# A minibinder against an SprT-like domain-containing protein

A tyrosine flanked by arginines marks this site on the target, an SprT-like domain-containing protein. Every structure and outcome below reflects a computer's prediction of the interface, and none is a laboratory measurement.

Target sequence: MKTSPLPPWPATELAAMSETELHRAARARVEQAWQRCCEVCPALPVPKVWFNLRGASAGQAHLGHGGLRLNPVLLSENRTAFFDEVIPHEMAHWLVFHLDNGPRLKPHGREWKTVMRDLFGLTPSVTHRFDIQQAQSAPYRYQCDCRFHQFTPRRHALVVNGRRYRCRHCAKTLVYRPEDAL

Starting binder: DAVEEAIEELEEEIEDVLNRAEPDEDEVRALARQIARLNFEHFGILVILEIPYLDADGDERVATIEQAAPDADGNPLPPEVRFEPSAAAAR

Co-folded model of the target and the binder:
Amino acid sequence: MKTSPLPPWPATELAAMSETELHRAARARVEQAWQRCCEVCPALPVPKVWFNLRGASAGQAHLGHGGLRLNPVLLSENRTAFFDEVIPHEMAHWLVFHLDNGPRLKPHGREWKTVMRDLFGLTPSVTHRFDIQQAQSAPYRYQCDCRFHQFTPRRHALVVNGRRYRCRHCAKTLVYRPEDAL
Amino acid sequence: DAVEEAIEELEEEIEDVLNRAEPDEDEVRALARQIARLNFEHFGILVILEIPYLDADGDERVATIEQAAPDADGNPLPPEVRFEPSAAAAR
Repeated sequence: MKTSPLPPWPATELAAMSETELHRAARARVEQAWQRCCEVCPALPVPKVWFNLRGASAGQAHLGHGGLRLNPVLLSENRTAFFDEVIPHEMAHWLVFHLDNGPRLKPHGREWKTVMRDLFGLTPSVTHRFDIQQAQSAPYRYQCDCRFHQFTPRRHALVVNGRRYRCRHCAKTLVYRPEDAL
Repeated sequence: DAVEEAIEELEEEIEDVLNRAEPDEDEVRALARQIARLNFEHFGILVILEIPYLDADGDERVATIEQAAPDADGNPLPPEVRFEPSAAAAR
């Protein structure tokens, strides 16, 4: 059974939320994704939700402890992408884990890709939406002490979210240096 | 780009391994070596990854993967992998 993406949450509504309201809405979004998964797995347990993930990762399906971890800093800075892509991505892991033989399946294997595509209407890529602009191969210019590096949208989003990279030649941390507009 | 996609898949795989009931540190180190090699060879960068996870007791931890500058001949060094308590958990 195929379904459309989850209904979009209005971006202006998300942007206006306090942190407390945003976390409540994110829990509600997880429940929406869970309810859709129940169409194919009626006995699927509802995952717990924690806002305690740190660093560069947006979310984790924390399968050994019964839930999903979301990064509250990245959630606050990337609200629409969390609601459209990150939460369904992690819920897809939650569902696959609970299928027959689920714990032995590859995390981003055929089953996960099928859930992303067929249940959530998303391209089954391991990358989050921060990295999706395929017409833009590597438009983001970064600089160390010795050269420029061109980063993809995915790498740029990771840096915005706290990831660091260093040049293999001079070992300096790469810093975003956009080309001048026009 | 197939190499970028491979790196992304390996990063997600490390997160999945760390969140198993019994994480295998050798598997994490093997994945970290692959990630470091691809970034070094294809993109000219040294990786620094900090991957938070919960241990078996539910305590917050961080897997840190850090690649040092290459040796004097320009050969890449294997990444150092550490499994430490989270800074928040250390309070």

The tyrosine, Tyr165, lies in a target strand that pairs with the binder's first strand. Nearby, the binder's first helix presents acidic side chains to the target's helical Arg154 and Arg155. Each variant is built on, and compared with, the best design so far, called the working design.

## 1. N19S and E50L

The binder's Asn19, in the first helix, rests against the target's His62, while Glu50, in the first strand, forms a salt bridge with the target's Arg164. Together the changes are predicted to destabilize the complex, and they are dropped. No reliable arrangement emerges, so lost charge pairing is only one possible cause.

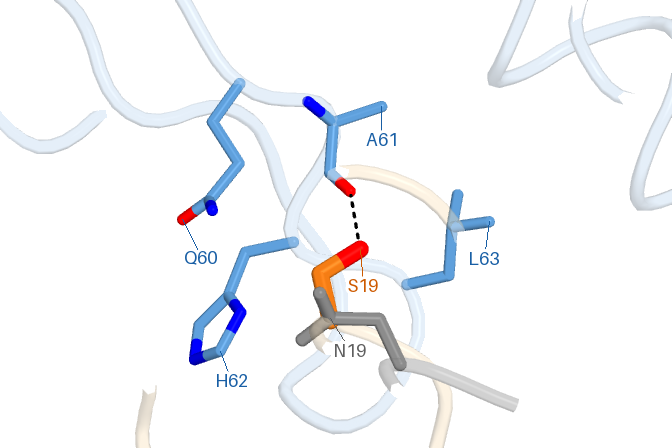
N19S near the target's Gln60, Ala61, His62 and Leu63, with the old side chain gray, the new one orange and target residues blue. Here and below, any dashes link polar atoms that lie close in one sampled model; the text counts only contacts that most of the models share.

## 2. E5T and E11D

In the binder's first helix, Glu5 grazes the target's Val126, and Glu11 forms salt bridges with its Arg154 and Arg163. With both changes in place, predicted binding falls, and neither is kept. The binder's placement is uncertain, and the loss cannot be assigned to either change.

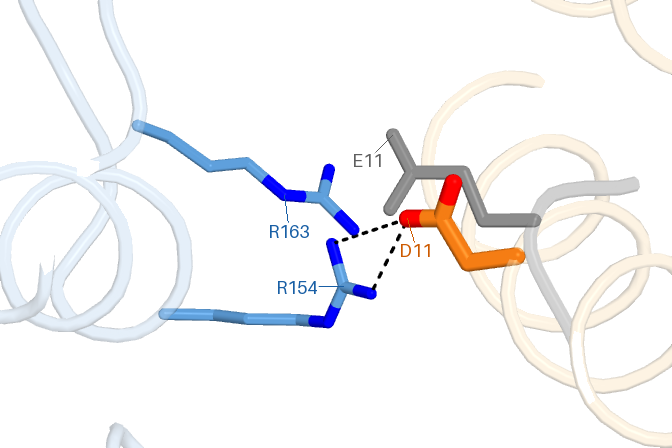
E11D beside the target's Arg154 and Arg163.

## 3. L49M

Leu49, in the binder's first strand, lies against the target's Arg163. The binder bearing L49M is predicted to hold the target better and becomes the working design. Met49 keeps that contact, while neighboring Val47 now meets the target's Tyr165 and Ile48 makes a backbone hydrogen bond with its Arg164. A flexible, unbranched side chain may let the strands settle closer.

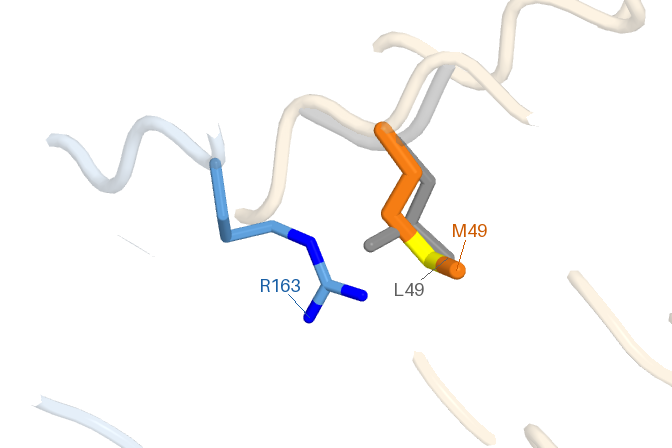
L49M beside the target's Arg163.

## 4. I48G

The binder's Ile48 pairs with the backbone of the target's Arg164 and packs against both that residue and Arg166. In the prediction, I48G appears to compromise binding severely, so isoleucine stays. The backbone bond survives, but the packing disappears and the binder shifts. Glycine probably costs both nonpolar surface and strand rigidity.

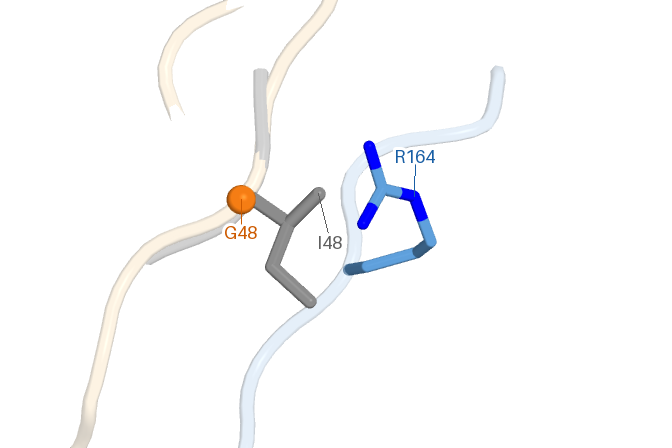
I48G beside the target's Arg164.

## 5. Q34L and G44K

Gln34, in the binder's second helix, has no lasting target contact; Gly44, in the loop before the first strand, bonds backbone to backbone with the target's Arg168. The predicted outcome is a less stable complex, and the pair is discarded. Leu34 makes no stable contact either. Lys44 keeps the bond but presses its positive charge close to Arg168, and the binder moves. Repulsion is plausible, though this variant does not isolate it.

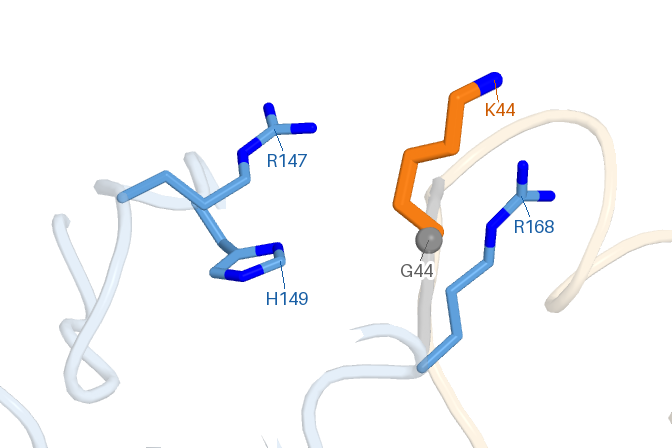
G44K near the target's Arg147, His149 and Arg168.

## 6. N39D and L46E

Asn39, in the binder's second helix, hydrogen-bonds to the target's Arg155. The binder's Leu46 pairs with the backbone of the target's Arg166 and lies across Arg166 through Arg168. With these changes, predicted binding falls sharply, and both are rejected. No dependable complex is modelled. Acids might seem suited to so basic a site, but losing leucine's nonpolar surface may outweigh any attraction; either change could be responsible.

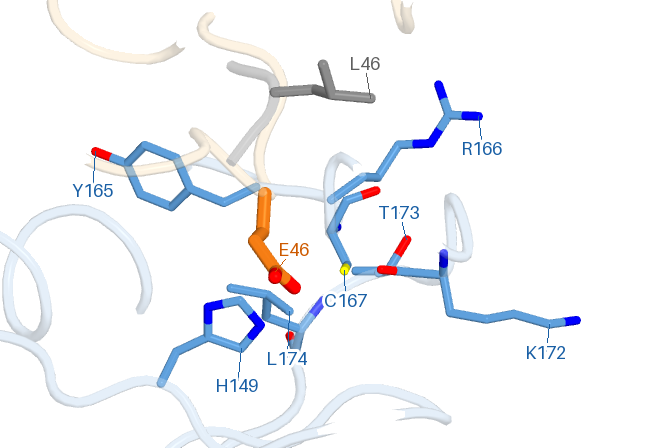
L46E near the target's Tyr165, Arg166, Cys167 and Leu174.

## 7. N39L

Here the binder's Asn39, the hydrogen-bond partner of the target's Arg155, changes alone. The variant is expected to bind less well than the working design and is set aside. Leu39 only brushes the target's Arg155 and Tyr165, apparently too little to repay the lost bond.

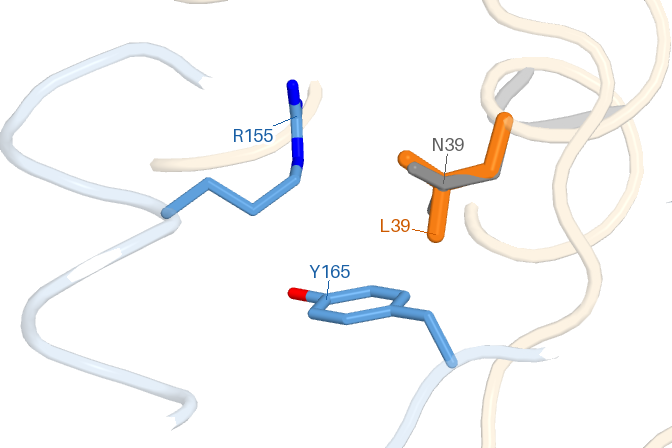
N39L beside the target's Arg155 and Tyr165.

## 8. E4M

Glu4, early in the binder's first helix, forms a salt bridge with the target's Arg155. E4M appears to weaken predicted binding greatly and is not retained. Met4 packs against the arginine but cannot pair with its charge, and the binder's Ile45 loses the target's Phe151. New hydrogen bonds from the binder's Glu12 to the target's His89 and His108 evidently do not compensate.

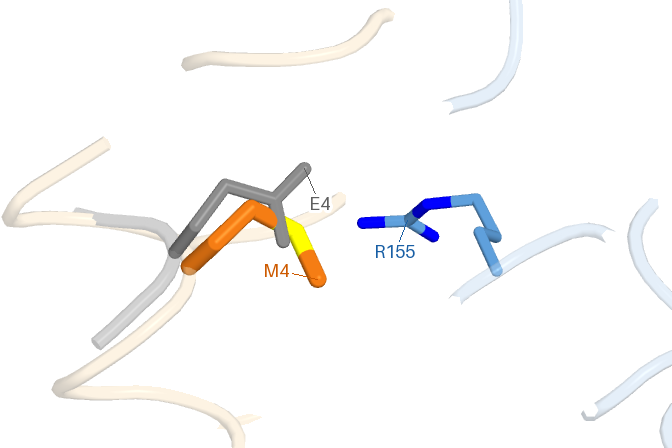
E4M beside the target's Arg155.

## 9. E4H

Histidine now replaces the same binder glutamate opposite the target's Arg155. The computed outcome is a much less stable complex, so Glu4 remains. His4 rests on the target's Thr152, and although the helix gains contacts with the target's Thr127 and His108, Ile45 again leaves Phe151. Both replacements suggest that the salt bridge helps position the wider interface.

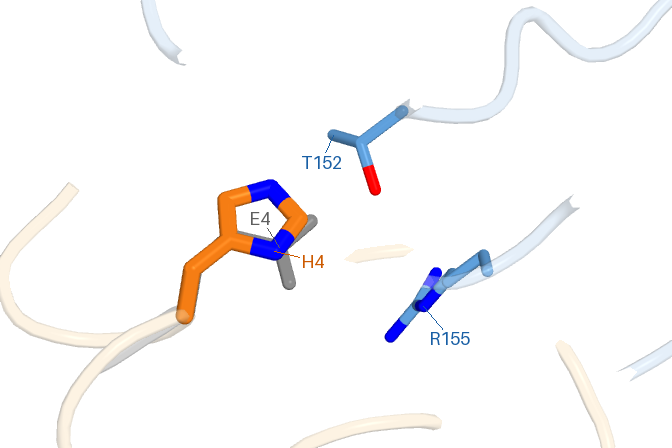
E4H beside the target's Thr152 and Arg155.

## 10. D1S and I45L

The binder's terminal Asp1 has no persistent contact, whereas Ile45, in the first strand, sits against the target's Phe151 and Tyr165. With both changes in place, predicted binding rises, and they enter the working design. Ser1 remains uninvolved. Leu45 keeps the aromatic contacts and also reaches the target's Leu174, while the binder's Glu4 and Phe43 gain packing on the target's Arg155. Leucine's shape may fit this hydrophobic patch better, although its effect is not separated from that of D1S.

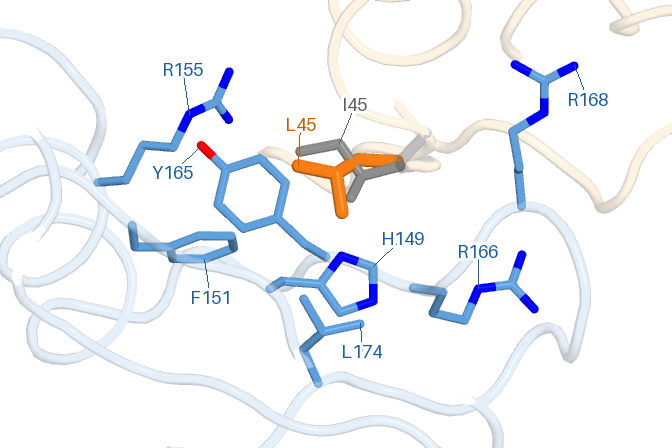
I45L among target residues including Phe151, Tyr165 and Leu174.

## 11. E5L and E11D

The binder's Glu5 now skims the target's Thr127, and Glu11 still bridges its Arg154 and Arg163. The binder bearing both changes is predicted to bind more tightly and becomes the working design. Leu5 has no regular contact. Asp11 preserves the salt bridges and packs against Arg154; the binder's Val47 gains contact with Arg163, while Glu4 loses its packing on Arg155.

E11D also appeared in variant 2, so its value may depend on context. Leucine favors a helix more than threonine does, but the intervening changes could also matter.

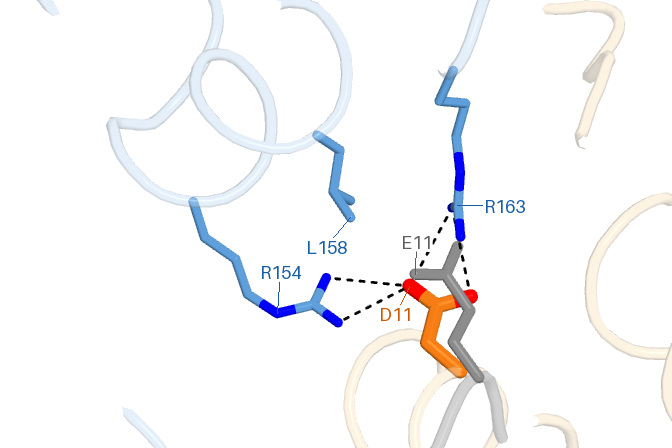
E11D near the target's Arg154, Leu158 and Arg163.

## 12. L45S and L46E

The binder's Leu45 contacts the target's Phe151, Arg155, Tyr165 and Leu174, and Leu46 covers its Arg166 through Arg168. The changes appear to compromise predicted binding heavily and are abandoned. Ser45 loses hold of the target and the strand slips: Glu46 now pairs with the backbone of Arg168, and Ile48 with that of Arg166. The binder's Asn39 and Phe40 also lose their partners. The leucines together probably keep the strands in register.

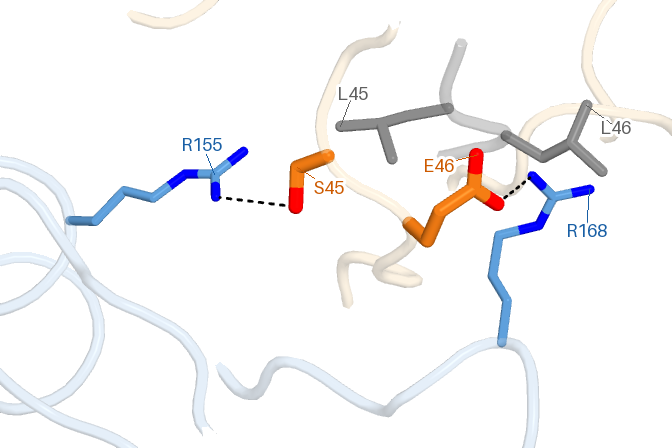
L45S and L46E with the target's Arg155 and Arg168.

## 13. M49Q

The binder's Met49 lies along the target's Arg163. The predicted outcome of M49Q is a less stable complex, so methionine is retained. Gln49 still packs on the arginine and adds a hydrogen bond, but the binder's Val47 loses contact with it. Since leucine also fared worse, flexibility combined with nonpolar character seems to suit this position.

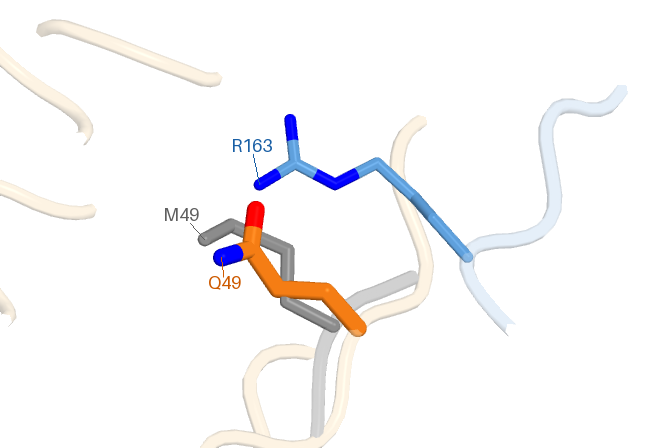
M49Q beside the target's Arg163.

## 14. E9Q and G44E

Glu9, in the binder's first helix, has no consistent contact, and Gly44 bonds to the backbone of the target's Arg168. With both changes in place, predicted binding stays about level, and the working design stands. Gln9 makes no lasting contact. Glu44 keeps the backbone bond, packs on Arg168, and adds a salt bridge to the target's Arg147 and a hydrogen bond to its His169, while the binder shifts. The contacts do not explain why these additions bring no gain.

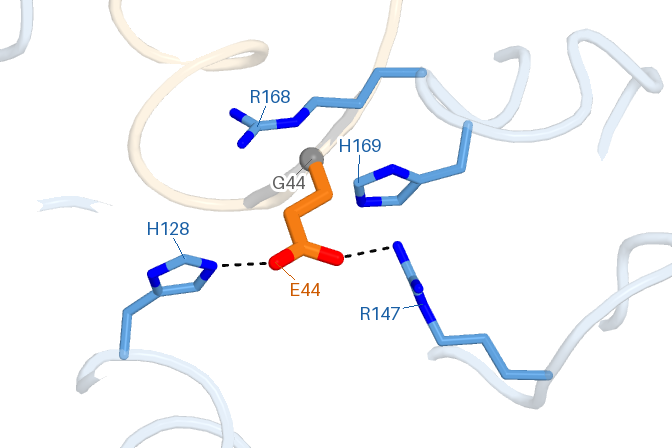
G44E near the target's Arg147, Arg168 and His169.

## 15. L46K

The binder's Leu46, paired with the target's Arg166 and lying across Arg166 through Arg168, now changes alone. The binder bearing L46K is predicted to bind far less well and is not carried forward. Lys46 keeps the backbone bond but loses the packing. The binder moves, Leu45 leaves the target's Arg155, and Glu50 forms a salt bridge with its Arg164. As both glutamate variants also fared poorly, lost hydrophobic packing is a likelier common cause than the sign of the charge.

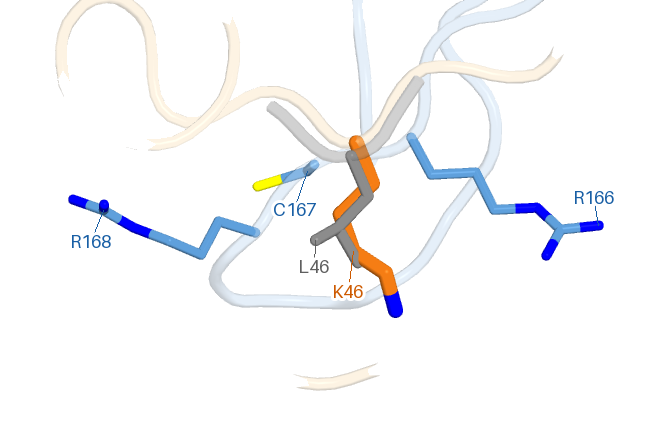
L46K beside the target's Arg166, Cys167 and Arg168.

## What the predictions favor

The best design is variant 11, carrying D1S, E5L, E11D, I45L and L49M. It is predicted to bind far better than the starting binder, and its interface is modelled with confidence.

Final binder: SAVELAIEELDEEIEDVLNRAEPDEDEVRALARQIARLNFEHFGLLVIMEIPYLDADGDERVATIEQAAPDADGNPLPPEVRFEPSAAAAR

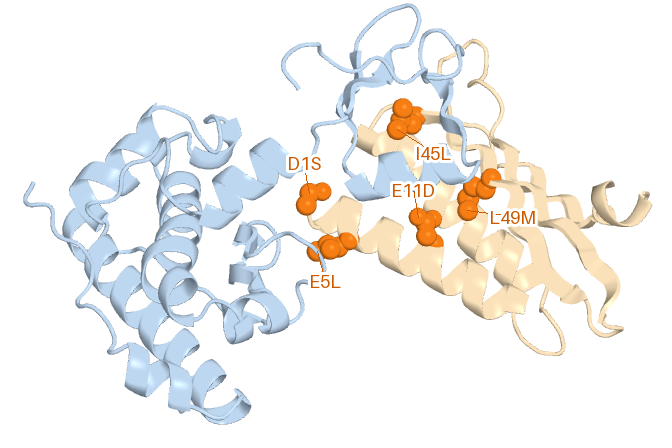
The final complex, with the target pale blue, the binder pale orange and side chains that differ from the start shown as orange spheres.

The predictions favor a nonpolar binder strand paired with the target's backbone at Arg164, Arg166 and Arg168. Leu45 covers the target's Phe151, Tyr165 and Leu174, and Val47 also meets Tyr165. Leu46, Ile48 and Met49 lie against target arginines, whose long stems offer hydrophobic surface, and the binder's Phe40 does likewise at Arg168.

Polar groups are favored around this strand: binder Glu4 and Asn39 for the target's Arg155, and an acid at binder position 11 for its Arg154 and Arg163. Glycine suffices at binder position 44, where glutamate seems tolerated and lysine is suspect. The predictions advise against removing the acid at position 4 or the hydrogen bond at 39, stripping the side chain from 48, or placing polar or charged residues at 45, 46 or 49.